Changes to a minibinder directed at a lambdoid prophage tail fiber assembly protein

The target was the tail fiber assembly protein from a lambdoid prophage of Escherichia coli.

Target sequence: MKPVFDKNGLATVPGDMRCFYYDAETSEYTGWSDEYINTGVSMPACSTGIDPGENIPGRVAVFTGKGWSHEEDHRNETVYSIENGAAVTVDYIGAIKNGYVTLSPLTPYDKWDGEKWVTDTEAQHGARSRSGRSTAPVTD

Starting minibinder: QRSRLRLIIRSPFYEVYALDNRRSTIYRLYRVLPNGRLQFLDMARSEEAIREIMRRYEALDAAQ

The predicted pose of the binder on its target:
Amino acid sequence: MKPVFDKNGLATVPGDMRCFYYDAETSEYTGWSDEYINTGVSMPACSTGIDPGENIPGRVAVFTGKGWSHEEDHRNETVYSIENGAAVTVDYIGAIKNGYVTLSPLTPYDKWDGEKWVTDTEAQHGARSRSGRSTAPVTD
Amino acid sequence: QRSRLRLIIRSPFYEVYALDNRRSTIYRLYRVLPNGRLQFLDMARSEEAIREIMRRYEALDAAQ
């Protein structure tokens, strides 16, 4: 038996329904359970009857109030600033922010050219000369 | 199917379940109805918080 709700969202007929949960802060999908909805009771907090659908690798379903939006999920991935090569761990839902790339620089002297990291060999050689070590040949 | 809910506390009138997800655990409090069914009451982010909520419900029951 499925519950029936009045205009205020309270059950007038009790029953079981599948409830899909979302996080109170991020609204990301957190799982489901079949719930008994008693007469005079609303659906559980932070739940919807709308199925988010199949899991999509690399994405997370985020509840919008009217349905689910499948957002990119790069959390715990390392990305690199194109300004200085600094590594940052992604802690937000969504596409990687502008100014960051997934490709790691190879040396501390790499600069981003808009497509790839390019080593500034003049800066690299200067650093090697100041350290007093010049045992490796210069390569491109 | 309730495979994602893990029983934590059972009492004659209340049950607490944990819902585990990638980033955290949410604790869910249910009332045990006379027909044996479970009615969702509230949730919290820690076991301590949900036990406090359960105690408030128990105190209200005792006052009636």

However plausible they may seem, the structures and binding effects described here were all computed, not measured.

1. The first candidate, with L38F and F40M, was expected to be a weaker binder than the starting design, which remained the parent. Binder position 38 only grazed target Tyr36 with either side chain. Binder Phe40 had rested against target Pro44, and methionine also reached target Tyr21 and Glu35, but the hydrogen bonds from binder Arg28 to target Tyr21 and from binder Gln39 to target Asn38 disappeared. A flexible chain may have suited this site less well than a rigid ring.

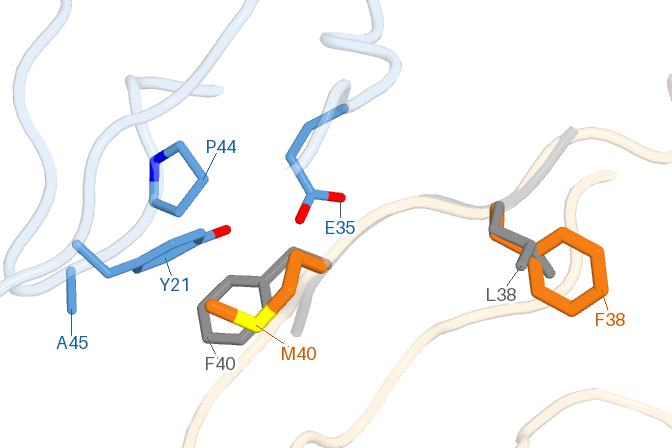
F40M and L38F near target Tyr21, Glu35, Pro44 and Ala45, with old side chains in gray, new ones in orange and target residues in blue. Only one of the repeated predictions is pictured each time, with dashes for its possible hydrogen bonds; the text counts only contacts that most of the models share.

2. With Q1D and R23T, the modelled interaction got weaker, and the parent was kept. Binder Asp1 hydrogen bonded through its backbone to target Trp32, which glutamine had only brushed. Binder Arg23, however, had lain against target Arg75 despite their like charges, and threonine was probably too short to preserve that contact.

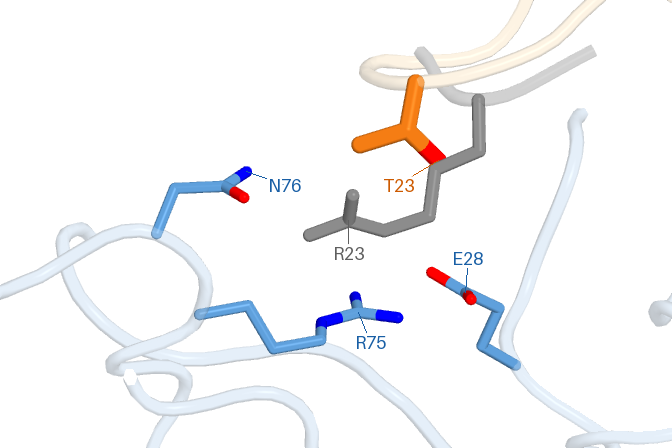
R23T beside target Glu28, Arg75 and Asn76.

3. Y30L together with R45D came out far behind in the prediction and was discarded. The candidate could not be placed reliably on the target. In the parent, binder Tyr30 hydrogen bonded to target Glu35, and binder Arg45 formed a salt bridge with target Asp23. Leucine has no hydroxyl and aspartate would face a like charge, so either change could have been responsible.

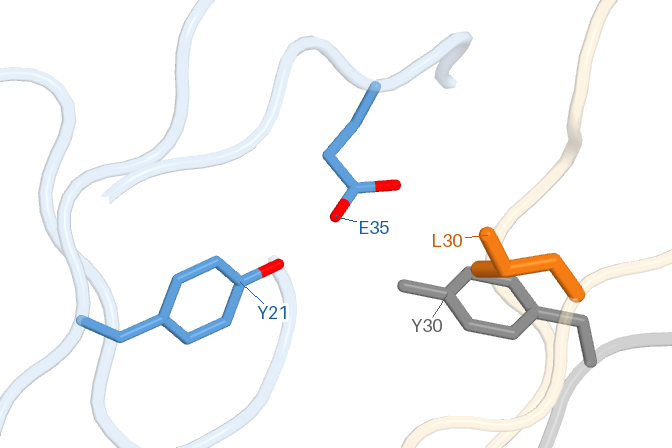
Y30L with target Tyr21 and Glu35.

4. R4Q and R45K were predicted to be strongly beneficial together, and this candidate became the parent. Whereas binder Arg4 had hardly met target Trp32, glutamine lay against it and hydrogen bonded to its backbone, a natural role for an amide beside a strand. Binder Lys45 kept the salt bridge to target Asp23 and also engaged target Glu25. Both changes plausibly helped, although their shares could not be separated.

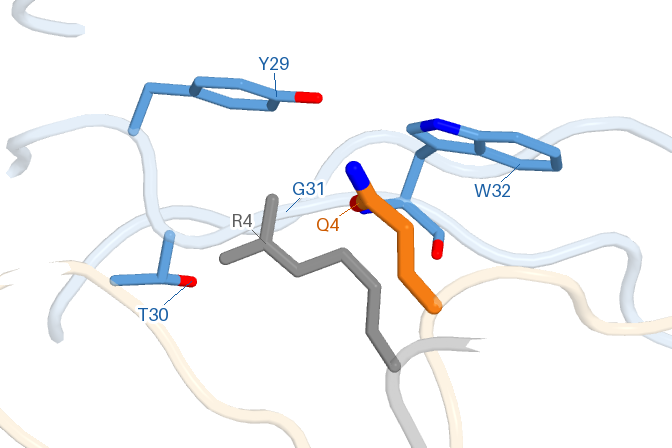
R4Q alongside target Tyr29, Thr30, Gly31 and Trp32.

5. The candidate carrying L33K and L38M was expected to be a much weaker binder, so the parent stood. No dependable binding arrangement emerged. Binder Leu33 had nestled against target Tyr36 and Asn38, whereas binder Leu38 was peripheral. Putting a charge in place of that close nonpolar contact seemed the likelier cause.

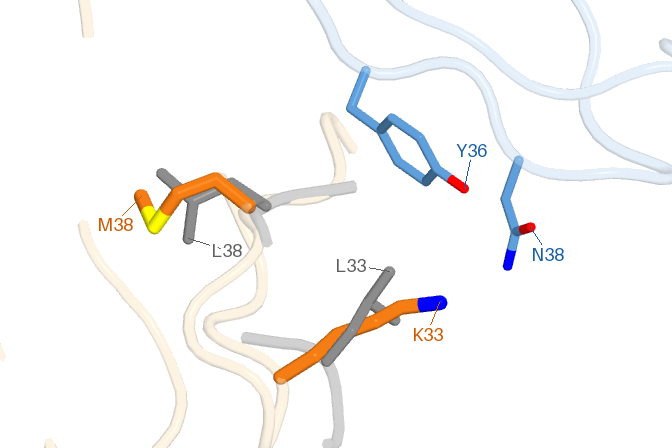
L33K and L38M near target Tyr36 and Asn38.

6. After L19P and N21F, the modelled interaction became much weaker, and neither change was retained. Binder Leu19 had covered target Tyr21, Thr30 and Gly31, with binder Asn21 also against Thr30. Neither replacement held a lasting contact, and the binder shifted, losing the hydrogen bond from its Gln4 to target Trp32. Proline lacks a backbone NH and may have distorted the binder's second strand.

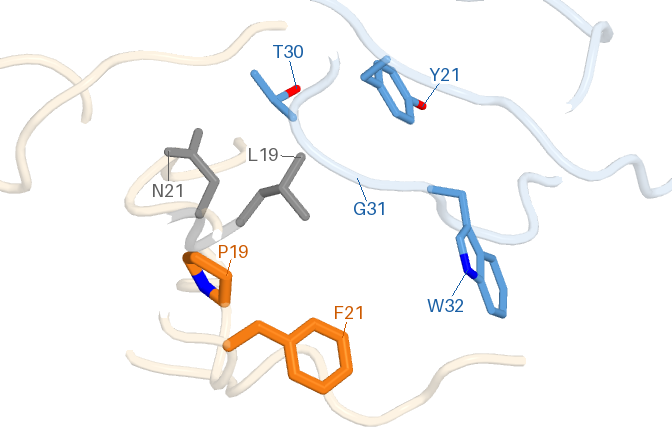
L19P and N21F facing target Tyr21, Thr30, Gly31 and Trp32.

7. Combining L5Q with R37W was predicted to be strongly deleterious, leaving the parent in place. The model could not settle how this candidate bound. Binder Leu5 had rested on target Ser33, while binder Arg37 had lain along target Tyr36 and paired with target Asp16. Tryptophan could not supply that salt bridge, and glutamine made position 5 polar, so both were possible causes.

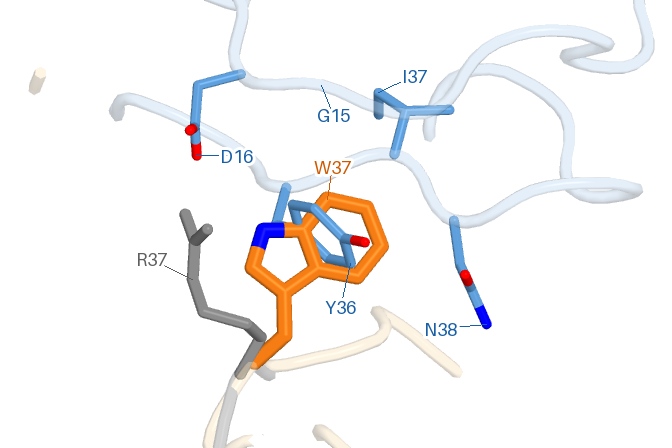
R37W overlaid on the parent's pose, near target Asp16, Tyr36, Ile37 and Asn38.

8. L5M and L33I came out far behind the parent in the prediction and were dropped. Binder Met5 still met target Ser33, but Ile33 kept only target Tyr36 and lost target Asn38. The hydrogen bond from binder Gln39 to Asn38 also vanished, as did the salt bridge from binder Lys45 to target Glu25. Since both changes preserved hydrophobicity, side-chain shape appeared to matter.

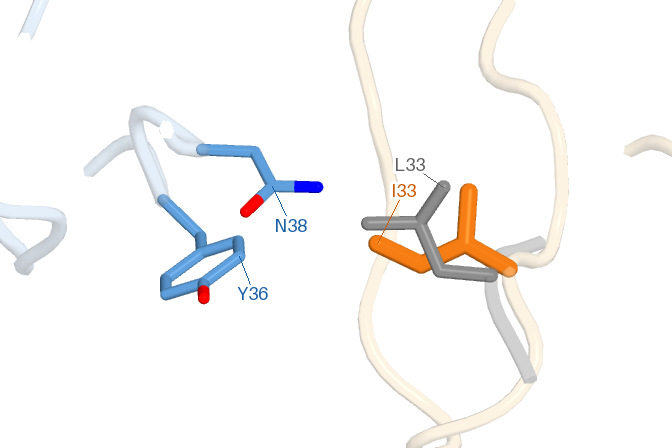
L33I next to target Tyr36 and Asn38.

9. A much weaker binder was expected from L33Y with Q39L, and the parent was unchanged. The candidate's position on the target was uncertain. Both original binder residues had engaged target Asn38, Leu33 by close contact and Gln39 by a hydrogen bond, with Gln39 also touching target Val41. Leucine at 39 could not make that bond, and tyrosine at 33 may have fitted poorly.

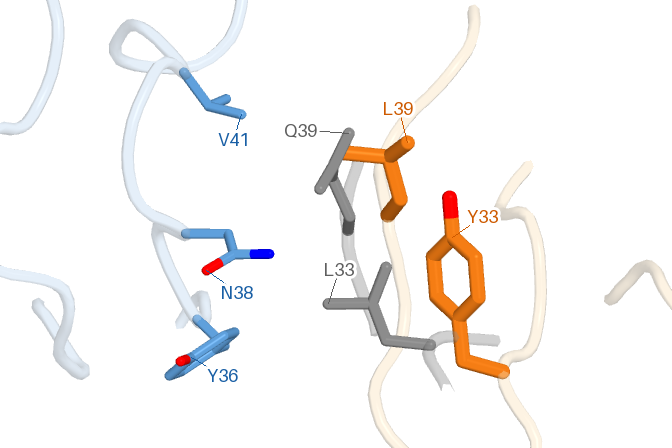
L33Y and Q39L with target Tyr36, Asn38 and Val41.

10. The modelled interaction weakened greatly with L5E and R23E, which were not carried forward. Binder Glu5 hydrogen bonded to target Ser33, but neighboring Gln4 lost its hold on target Trp32, and binder Leu19 left target Tyr21. Binder Arg23 had touched target Arg75 and, in this parent, formed a salt bridge with target Asp73. Glutamate engaged neither, despite having a charge complementary to Arg75.

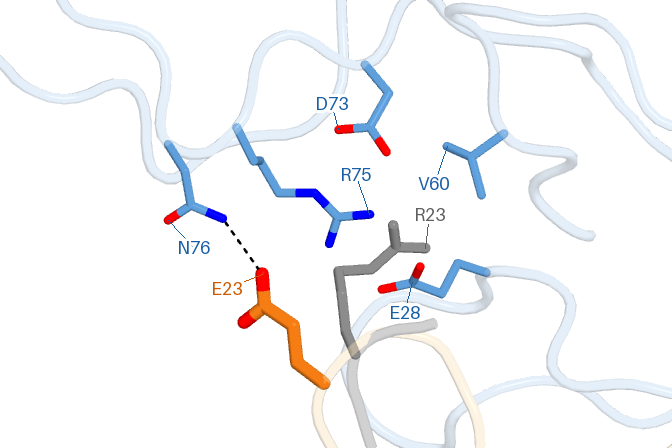
R23E near target Glu28, Asp73, Arg75 and Asn76.

11. The pair R28F and L33T was predicted to be highly deleterious and was set aside. No trustworthy complex was obtained. Binder Arg28 had combined contact with the ring of target Tyr21 and a salt bridge to target Glu35, and phenylalanine could at best replace the former. Threonine, smaller and more polar than binder Leu33, probably also covered target Tyr36 and Asn38 less well.

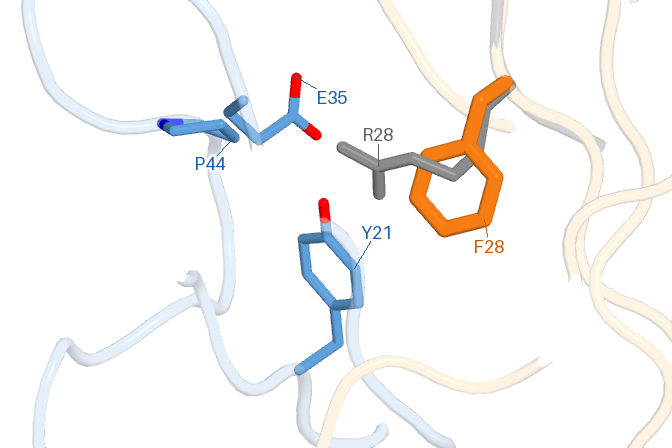
R28F superimposed on the parent's pose, with target Tyr21, Glu35 and Pro44.

12. L5E, this time with L38Y, came out far behind in the prediction, and the parent was retained. Binder Tyr38, like leucine, merely skimmed target Tyr36. As in candidate 10, binder Glu5 hydrogen bonded to target Ser33 while binder Gln4 parted from target Trp32 and binder Leu19 from target Tyr21. The recurrence with a different partner change suggested that Glu5 cost more than its hydrogen bond returned.

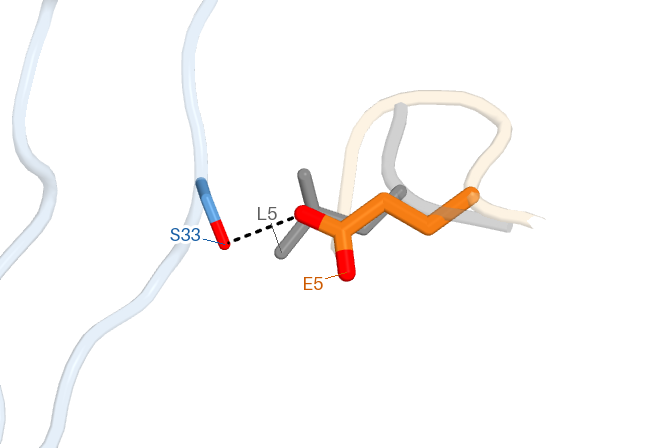
L5E beside target Ser33.

13. With Q4N and Y30K, the candidate was expected to be a far weaker binder and was not adopted. Asparagine, one methylene shorter than binder Gln4, lost the hydrogen bond to the backbone of target Trp32 and scarcely reached that residue. Binder Lys30 formed a salt bridge with target Glu35 in place of tyrosine's hydrogen bond and close contact. Favorable charge was evidently insufficient to offset the lost reach and ring surface.

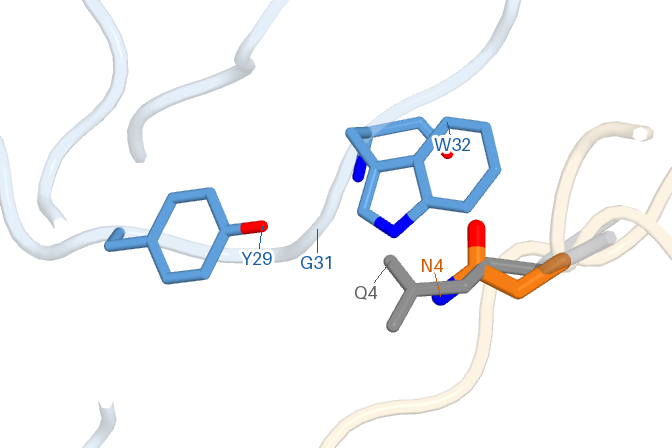
Q4N near target Tyr29, Gly31 and Trp32.

14. I26T and M43L made the modelled interaction stronger, and this candidate became the parent. Binder position 26 had no persistent contact before or after. Binder Met43 had touched target Cys46, whereas leucine settled against target Ala45, which binder Phe40 now also reached. Binder Gln1 gained contact with target Trp32, although binder Lys45 lost target Glu25. A snugger nonpolar fit around Ala45 may explain the gain, but an indirect effect of Thr26 remained possible.

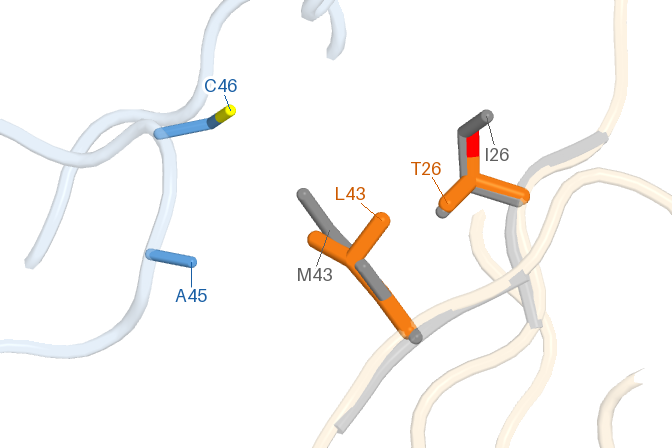
M43L and I26T, shown with target Ala45 and Cys46.

15. L19F with Q39I was predicted to be severely deleterious, and the parent stayed. The binder's placement could not be established. Phenylalanine may have been too bulky for the site that binder Leu19 occupied over target Tyr21, Thr30 and Gly31. Isoleucine, like leucine earlier, could not reproduce the hydrogen bond from binder Gln39 to target Asn38.

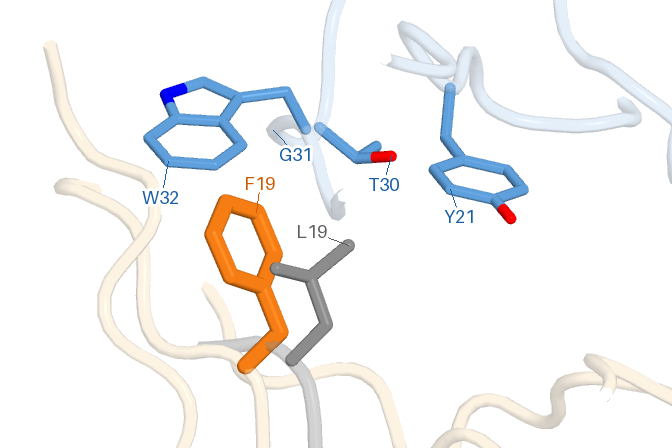
L19F opposite target Tyr21, Thr30, Gly31 and Trp32.

16. R23F and N35W were predicted to be about neutral, so the parent was not replaced. Binder Phe23 gave up the salt bridge to target Asp73 but stayed against target Arg75 without charge repulsion, and binder Arg22 gained a hydrogen bond to the Arg75 backbone. Binder Trp35 lost asparagine's faint contact with target Tyr36. Alongside the threonine and glutamate candidates, this suggested that covering Arg75 mattered more at position 23 than charge did.

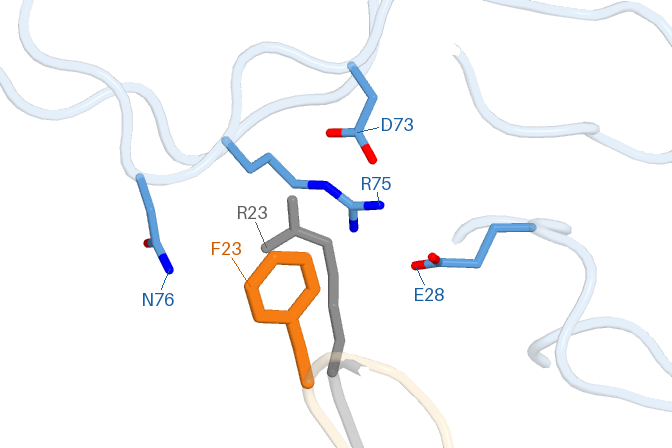
R23F with target Glu28, Asp73, Arg75 and Asn76.

17. Restoring starting residues through Q4R and L43M gave a candidate that came out behind in the prediction and was not kept. Binder Arg4 lost glutamine's side-chain and backbone hydrogen bonds to target Trp32, and binder Met43 did not maintain leucine's contact with target Ala45. The backbone pairing of binder Arg2 with target Asp34 also disappeared. This supported Gln4 and Leu43 jointly, without distinguishing between them.

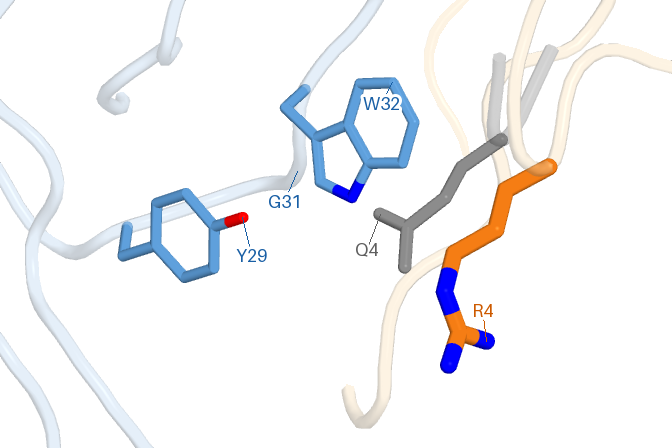
Q4R alongside target Tyr29, Gly31 and Trp32.

18. Introducing R37Q and K45F was expected to yield a much weaker binder, and the parent was preserved. The model gave no reliable arrangement of the complex. Binder Arg37 had paired with target Asp16, and binder Lys45 with target Asp23. Both replacements were uncharged, so the loss of these salt bridges was a likely explanation.

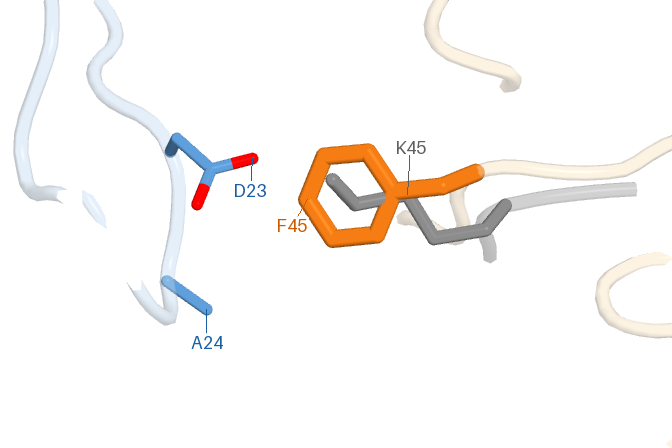
K45F near target Asp23 and Ala24.

19. The modelled interaction was far weaker with L33M and F40L, and both were discarded. Binder Met33 kept target Tyr36 but lost target Asn38, as isoleucine had. Binder Leu40 kept target Pro44 but lacked the ring's reach to target Ala45. Backbone hydrogen bonds from binder Arg2 and Gln4 to the target were lost as well, suggesting that small local misfits loosened the wider interface.

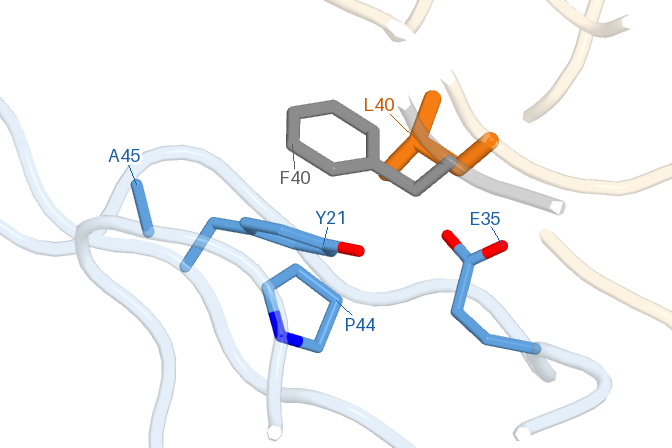
F40L with target Tyr21, Glu35, Pro44 and Ala45.

The best design overall was candidate 14, which carried R4Q, I26T, M43L and R45K. It was expected to be a much stronger binder than the starting design, and its interface was predicted with confidence.

Final sequence: QRSQLRLIIRSPFYEVYALDNRRSTTYRLYRVLPNGRLQFLDLAKSEEAIREIMRRYEALDAAQ

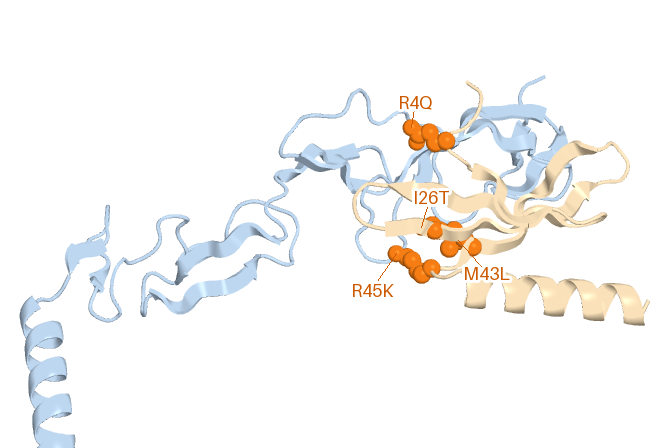
The whole final complex, with the target in pale blue, the binder in pale orange and side chains that differ from the start as orange spheres.

Because changes came in pairs, the preferences at individual positions remained inferences. The predictions favored a binder whose N-terminal loop followed the target strand from Trp32 to Asp34, with glutamine at binder position 4 reaching the Trp32 backbone and leucine at 5 resting on target Ser33. They also favored closely fitted nonpolar side chains: binder Leu19 over target Tyr21, Thr30 and Gly31, binder Leu33 against target Tyr36 and Asn38, and binder Phe40 and Leu43 at the target's Pro44 and Ala45 patch.

Among polar contacts, the predictions favored positive binder residues facing the target's acids, namely Arg28 at Glu35, Arg37 at Asp16 and Lys45 at Asp23. Hydrogen bonds from binder Tyr30 to target Glu35 and from binder Gln39 to target Asn38 completed the interface. Binder position 23 appeared to accept either arginine or phenylalanine, both able to lie against target Arg75.

The predictions disfavored glutamate at binder position 5, a shorter amide at 4, proline or a bulky ring at 19, aliphatic residues at 39 and loss of positive charge at 28, 37 or 45. Every candidate that replaced binder Leu33 fell far behind, even with a similar hydrophobic residue, so the model appeared to favor exact shape as well as suitable chemistry.